# Nanobody changes at the surface of a Xanthomonadales argininosuccinate lyase

The target, argininosuccinate lyase from Xanthomonadales (possibly a single domain of it): MRTVLLALSLFALPAVSHAYSFTITNSSSSRITGVEVSEDGRSWGYFDIGRGIPAGTSTEVVWDSSTDDSGCEWQVRATFADESVSDPTSFDFCEEDLEIEFDD

The starting nanobody: QVQLVESGGGSVQAGGSLRLSCVASGDISSIYFVGWFRQAPGKEREGVAALDIESGLKYYADSVKGRFTVSLDNAKNTVYLQMNSLKPEDTALYYCAAADDDGYVDLSDSDFDYWGQGTQVTVSA

Folding the sequences together gives this model.
Amino acid sequence: MRTVLLALSLFALPAVSHAYSFTITNSSSSRITGVEVSEDGRSWGYFDIGRGIPAGTSTEVVWDSSTDDSGCEWQVRATFADESVSDPTSFDFCEEDLEIEFDD
Amino acid sequence: QVQLVESGGGSVQAGGSLRLSCVASGDISSIYFVGWFRQAPGKEREGVAALDIESGLKYYADSVKGRFTVSLDNAKNTVYLQMNSLKPEDTALYYCAAADDDGYVDLSDSDFDYWGQGTQVTVSA
Repeated sequence: MRTVLLALSLFALPAVSHAYSFTITNSSSSRITGVEVSEDGRSWGYFDIGRGIPAGTSTEVVWDSSTDDSGCEWQVRATFADESVSDPTSFDFCEEDLEIEFDD
Repeated sequence: QVQLVESGGGSVQAGGSLRLSCVASGDISSIYFVGWFRQAPGKEREGVAALDIESGLKYYADSVKGRFTVSLDNAKNTVYLQMNSLKPEDTALYYCAAADDDGYVDLSDSDFDYWGQGTQVTVSA
């Protein structure tokens, strides 16, 4: 498929952009105390989630601008007030309206 | 020593909108978390939305996400709940609540120290 043919202005190309934000939904019974993200599964960074994400709630989480040049696919894991940690799962953060749900 | 006064409740048809207001007064400098709760007849009071004043993060119960928005006007010491696309199951007595400098909050009744008297929201089919 040639992208030049699609540039005849009949169709908008998908925006190539990092997501500014995404939604975390805590469907678990425990407060989320940390949300970590990794491109390679070895080096992990943290999202700013304030005092944590209460059980049974959703919140919008915003990417730090230092990650603007990074790719779309990241592993995510969450740490909970009961000290449990979710298994890392990959998501496409270039999708609009991404929602990541954690449950028991 | 914190007083919370809700207003803006009323009756609307399903699909309608309402905006609740909660004016805080008194010793509010130690308040770090404000929220909205609701209690329908015969049900437990449940958390609806909350705002962490320090971080600006907003939290929503799953039943209202995408329809309700919590916000704060610091100049007026007023917390708002904008309720859109209202449904009959949103019918309840809505309470404003605030937590002082106590640390972590799980959006449960016991985590909030100050409460308003409530404002009624009724949504007819």

The site combined strand residues, including target Thr57, Ser58 and Thr59, with loops carrying Arg31 and the stretch from Asp48 to Pro54. The binder's CDR1 and CDR2 met target Arg51, CDR2 and the adjoining framework lay along the strands, and CDR3 reached both arginines and Thr57.

All structures and binding outcomes here are predictions from modeled interfaces, not measurements. Numbering is sequential along each chain, with no antibody scheme. Residues belong to the binder unless marked as the target's, and the parent is the best design at each step.

## 1. S55N and Y59H

With S55N and Y59H in CDR2, the binder was predicted to bind more tightly. Ser55 had only grazed target Gly50, whereas the longer Asn55 hydrogen-bonded to target Asp48. His59 gave up the tyrosine's contacts with target Gly52 and Ile53, still packed on target Pro54, Thr57 and Thr59, and hydrogen-bonded to that last threonine. Lys58 lost its backbone bond to the same residue. Either new hydrogen bond may have helped, and this mutant became the parent.

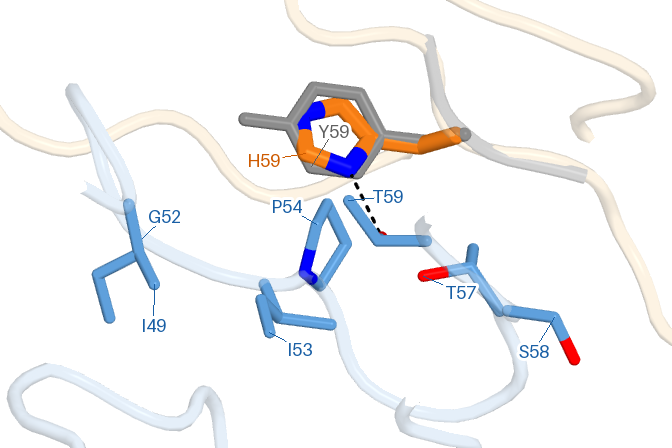
Y59H beside target Pro54, Thr57 and Thr59, with the old side chain gray, the new one orange and target residues blue. Only one of the repeated predictions is pictured each time, with dashes for its possible hydrogen bonds; the text goes by what most predictions agree on, which may be fewer bonds.

## 2. N55H

The N55H mutant was predicted to bind far less strongly, and the parent stayed. Asn55 had hydrogen-bonded to target Asp48, but with histidine the binder could not be placed reliably. Serine had been tolerated without that bond, so the ring's bulk may have been the problem.

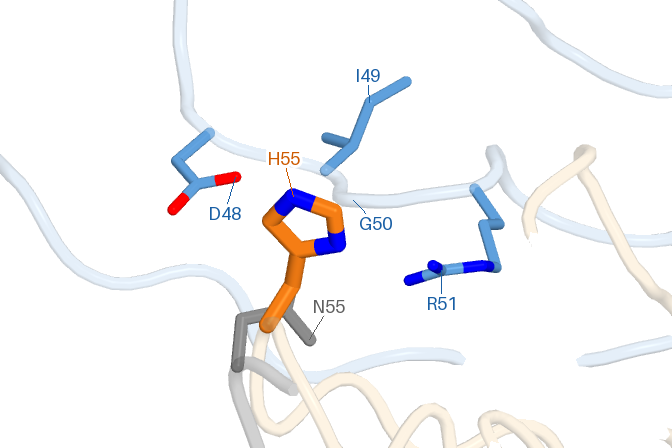
N55H overlaid on the parent's pose, near target Asp48 and Gly50.

## 3. F33L, Y104Q and D106S

The modeled interaction of the F33L, Y104Q and D106S mutant lost much strength against the parent, which was retained. No dependable arrangement emerged. Phe33 in CDR1 had been marginal, but in CDR3 Tyr104 had packed on target Arg31, Thr33, Arg51 and Gly52, and Asp106 had formed a salt bridge with target Arg31. Removing both ring and charge plausibly undermined this patch.

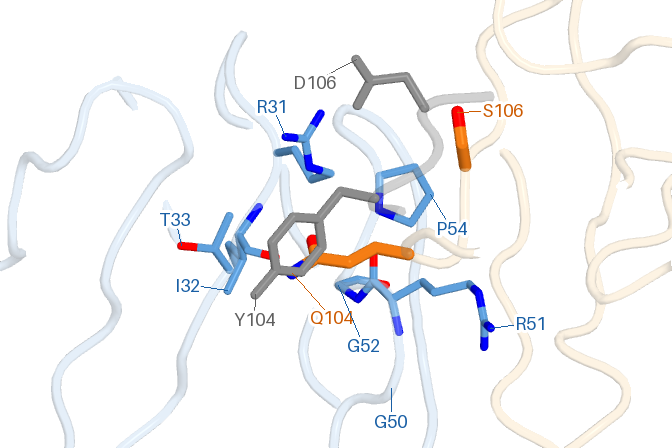
Y104Q and D106S overlaid on the parent's pose, near target Arg31 and Arg51.

## 4. K58P and V105I

With K58P and V105I, the binder appeared in the model to bind far less tightly, and both changes were dropped. Lys58 had only brushed target Ser58 to Glu60, and Val105 the target's arginines and Pro54, so lost contacts hardly explained the uncertain placement. Proline, which restricts the backbone and lacks an amide hydrogen, may have distorted CDR2.

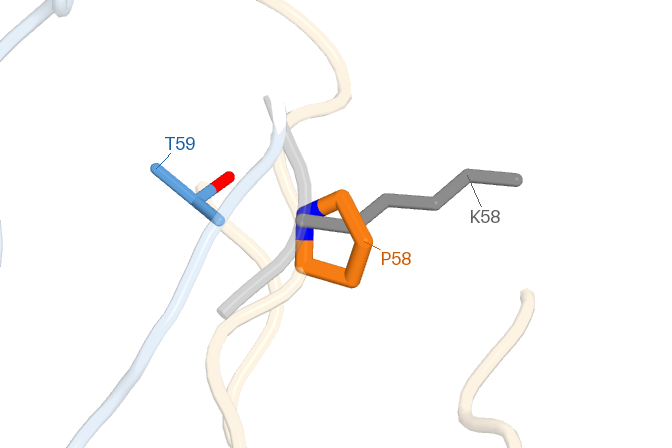
K58P beside target Thr59.

## 5. Y32E, D52E and Y104N

The Y32E, D52E and Y104N mutant was expected to bind much less strongly and was set aside. Its position on the target was unresolved. All the replaced residues had met target Arg51: the tyrosines by packing, Asp52 by a salt bridge and a hydrogen bond to its backbone. Extra negative charge apparently could not replace the rings and the shorter acid.

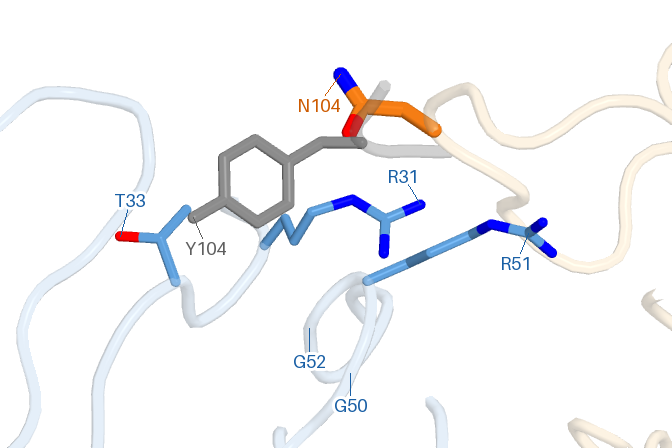
Y104N near target Arg31, Thr33 and Arg51.

## 6. N55S, H59Y and Y104D

The predicted interaction of the N55S, H59Y and Y104D mutant lost strength against the parent, which stood. The reversions removed the side-chain bonds to target Asp48 and Thr59, while restoring Tyr59's bond to target Gly52 and Lys58's backbone bond. Asp104 formed a salt bridge with target Arg31 but lacked the tyrosine's wider packing. Asp52 also lost its bond to the target backbone, and Asp106 its packing, so no single cause stood out.

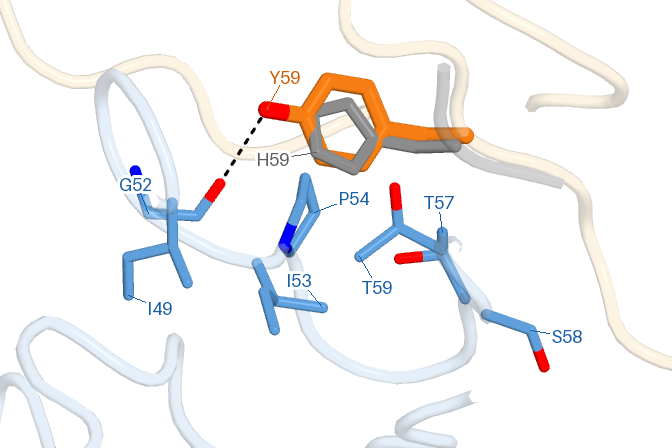
H59Y near target Gly52, Pro54 and Thr59.

## 7. E54S, H59Y and V105A

With E54S, H59Y and V105A, the binder was expected to bind less tightly, and the parent was kept. Short, neutral Ser54 lost the glutamate's salt bridge to target Arg51, and Ala105 only skimmed target Pro54. Tyr59 again traded a bond to target Thr59 for one to target Gly52. Asp52 and Asn55 lost hydrogen bonds as well, though Lys58 regained its own. The missing salt bridge was one plausible cost.

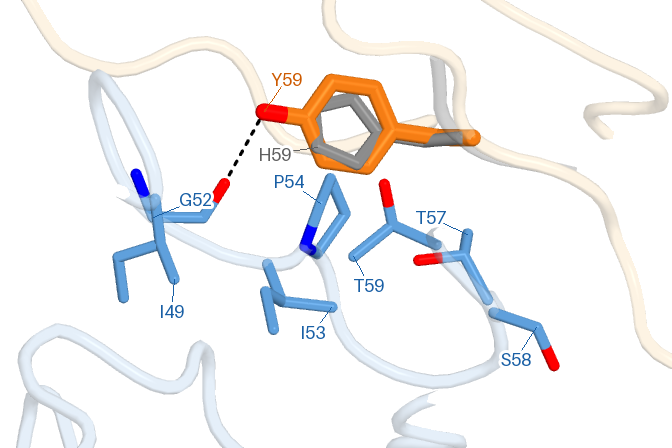
H59Y beside target Ile53, Thr57 and Thr59.

## 8. D52N, L57F and Y104W

The D52N, L57F and Y104W mutant was computed to bind far less strongly and went no further. It had no trustworthy docked position. The changes neutralized a partner of target Arg51, enlarged the leucine resting on target Ile49 and Thr59, and put a bigger ring against the target's arginines. Crowding or lost charge could have contributed.

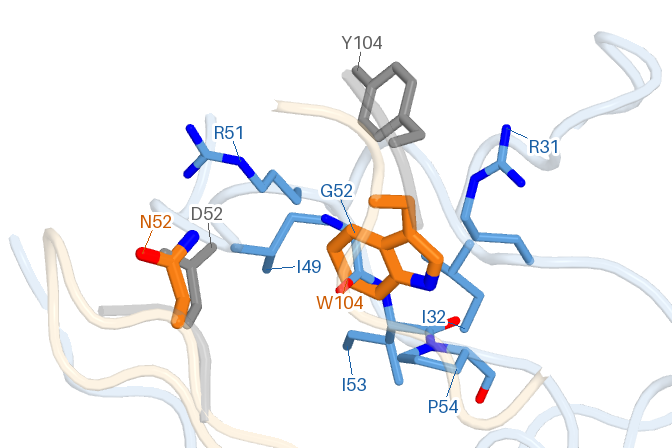
Y104W and D52N overlaid on the parent's pose, near target Arg31 and Arg51.

## 9. Y32W

The computed interaction of the Y32W mutant gained strength over the parent, and the change was carried forward. Like the tyrosine, Trp32 packed on target Arg51, and its broader ring probably suited the flat, charged guanidinium group better. Gly103 gained a backbone hydrogen bond to that arginine. The gain came even though Asp52 and Asn55 lost their hydrogen bonds and Tyr104 left target Thr33, suggesting those contacts were dispensable.

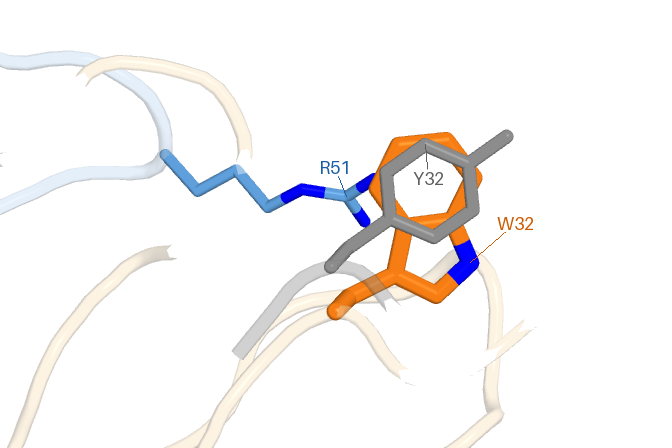
Y32W beside target Arg51.

## 10. F33L, V105I and L107M

With F33L, V105I and L107M, the binder was predicted to bind more tightly, and this mutant became the parent. Position 33 made no lasting contact before or after. Ile105 packed on target Arg51 and Pro54, where valine had only grazed the proline. Met107 kept the leucine's contact with target Thr57 and also reached Pro54. In the framework, Asp62 gained a backbone-to-backbone bond with target Gly56, and Lys65 packed on target Ser58. Better nonpolar coverage of the proline was a likely benefit, though no change was isolated.

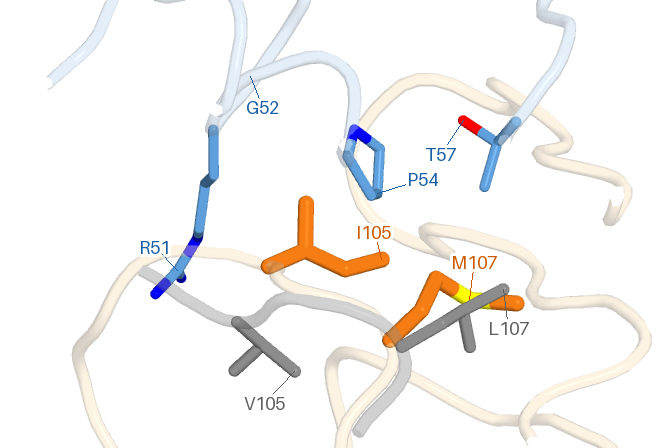
V105I and L107M near target Arg51, Pro54 and Thr57.

## 11. L57K, D102W and Y104N

The L57K, D102W and Y104N mutant was predicted to bind much less strongly, leaving the parent in place. Modeling gave no credible complex. Lysine put a charge where leucine had packed on target Ile49 and Thr59, tryptophan added bulk at the edge of target Arg51, and asparagine removed the ring against both target arginines. Any of these could have hurt.

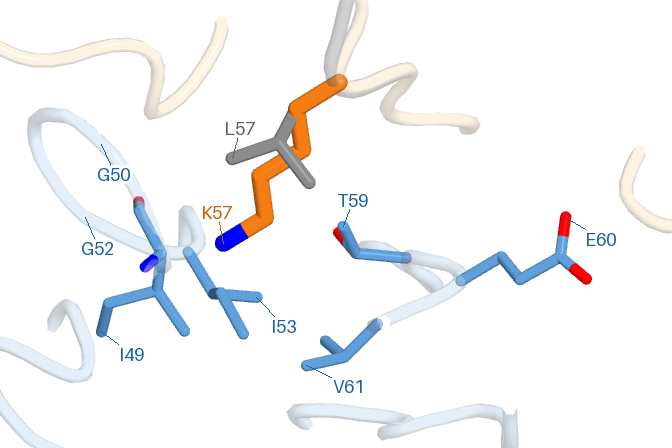
L57K overlaid on the parent's pose, near target Ile49 and Thr59.

## 12. D106I

The modeled interaction of the D106I mutant lost much strength against the parent, and the aspartate stayed. Asp106 had formed a salt bridge with target Arg31, which isoleucine cannot do. This change alone left the binder without a reliable position, suggesting that the charge pair anchored CDR3.

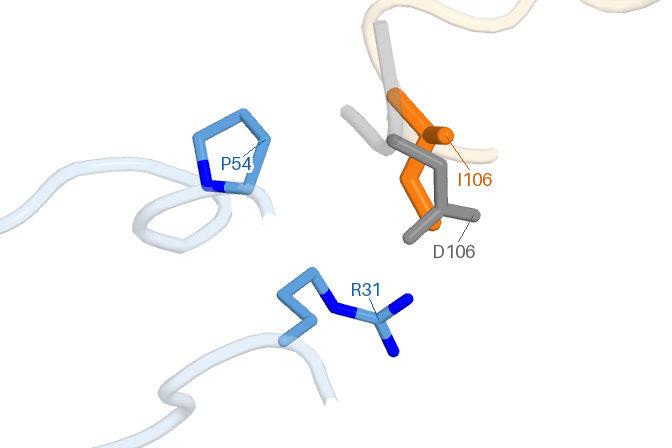
D106I overlaid on the parent's pose, near target Arg31 and Pro54.

## 13. W32D and D106W

With W32D and D106W, the binder was expected to bind far less tightly, and neither change was kept. Its placement was again uncertain. The swap removed the ring on target Arg51 and the acid at target Arg31. Arginine can pair with either kind of side chain, but here they did not seem interchangeable.

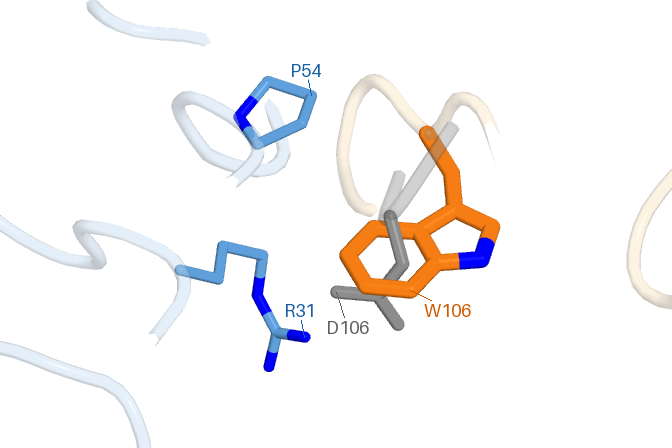
D106W overlaid on the parent's pose, near target Arg31 and Pro54.

## 14. I105F

The I105F mutant was predicted to bind less strongly, so isoleucine remained. Phe105 still packed on target Pro54 but lost target Arg51, and His59 stopped packing on target Thr57. The rigid ring seemed to fit this space less well than the branched chain.

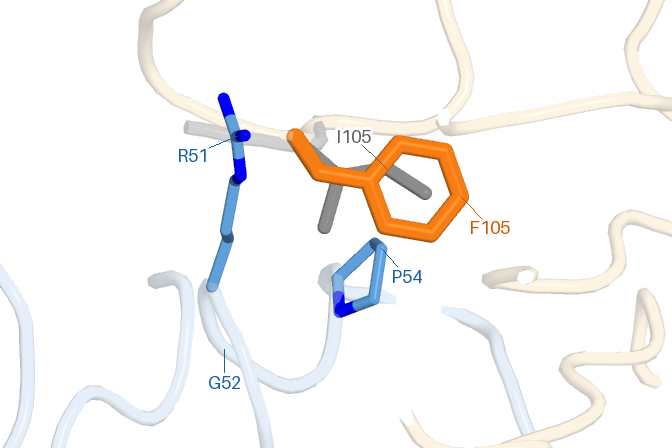
I105F near target Arg51, Gly52 and Pro54.

## 15. D52N, H59F and Y104E

The predicted interaction of the D52N, H59F and Y104E mutant lost strength against the parent, which held. Position 52 was marginal before and after. Phe59 added packing on target Ile53 but could not make histidine's hydrogen bond to target Thr59. Glu104 gained a salt bridge to target Arg31 and abandoned target Arg51. Lys65 also lost its packing on target Ser58. Lys58's restored backbone bond and new packing by Ile105 on target Gly52 apparently did not compensate.

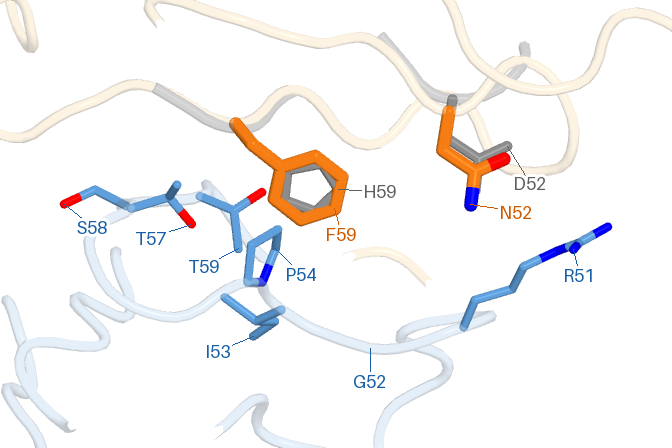
H59F and D52N near target Arg51, Ile53 and Thr59.

## 16. L57Y and Y104F

With L57Y and Y104F, the binder appeared in the model to bind far less tightly, and the parent was retained. No convincing arrangement was found. Tyrosine may have been too large for the leucine's place on target Ile49 and Thr59, or the hydroxyl at 104 may have mattered, although the parent showed only packing there.

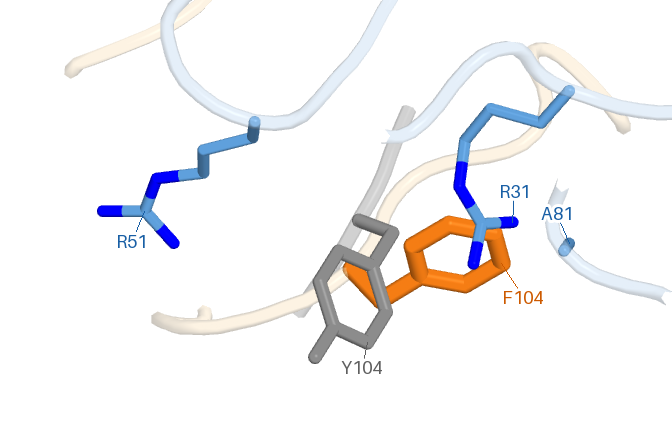
Y104F overlaid on the parent's pose, near target Arg31 and Arg51.

## The resulting design

Mutant 10 was the best overall, carrying Y32W, F33L, S55N, Y59H, V105I and L107M. It was predicted to bind far more strongly than the start, with a confidently modeled interface.

Its sequence: QVQLVESGGGSVQAGGSLRLSCVASGDISSIWLVGWFRQAPGKEREGVAALDIENGLKHYADSVKGRFTVSLDNAKNTVYLQMNSLKPEDTALYYCAAADDDGYIDMSDSDFDYWGQGTQVTVSA

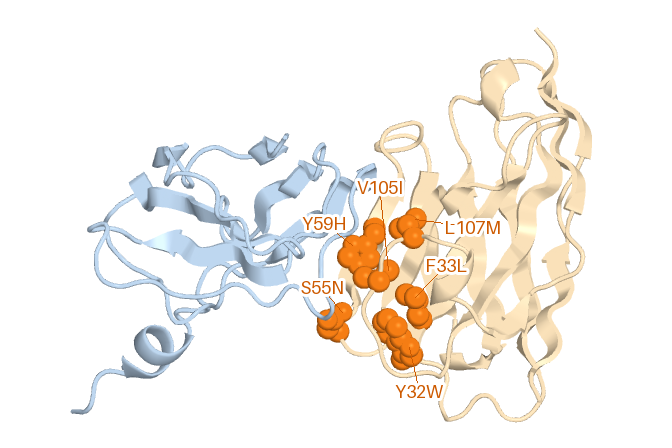
The whole final complex, target pale blue and binder pale orange, with side chains that differ from the start as orange spheres.

## What this target wants

The predictions favored surrounding target Arg51 with a broad ring at 32, an acid at 54, isoleucine at 105 and the backbone of Gly103. At target Arg31 they favored Asp106, with Tyr104 spanning both arginines. Target Pro54 suited the nonpolar Ile105 and Met107, while target Thr59 suited the hydrogen-bonding His59 and the compact Leu57. The framework completed the interface through backbone bonds from Tyr60 and Asp62 to target Ser58 and Gly56, and through Lys65, which met target Thr25, Ser58 and Glu99.

Single changes argued against histidine at 55, phenylalanine at 105 and removing the charge at 106. Every mutant that replaced Leu57, His59 or Tyr104, or put an acid at 32 or proline at 58, was also predicted to bind more weakly, but those warnings rest only on combined changes.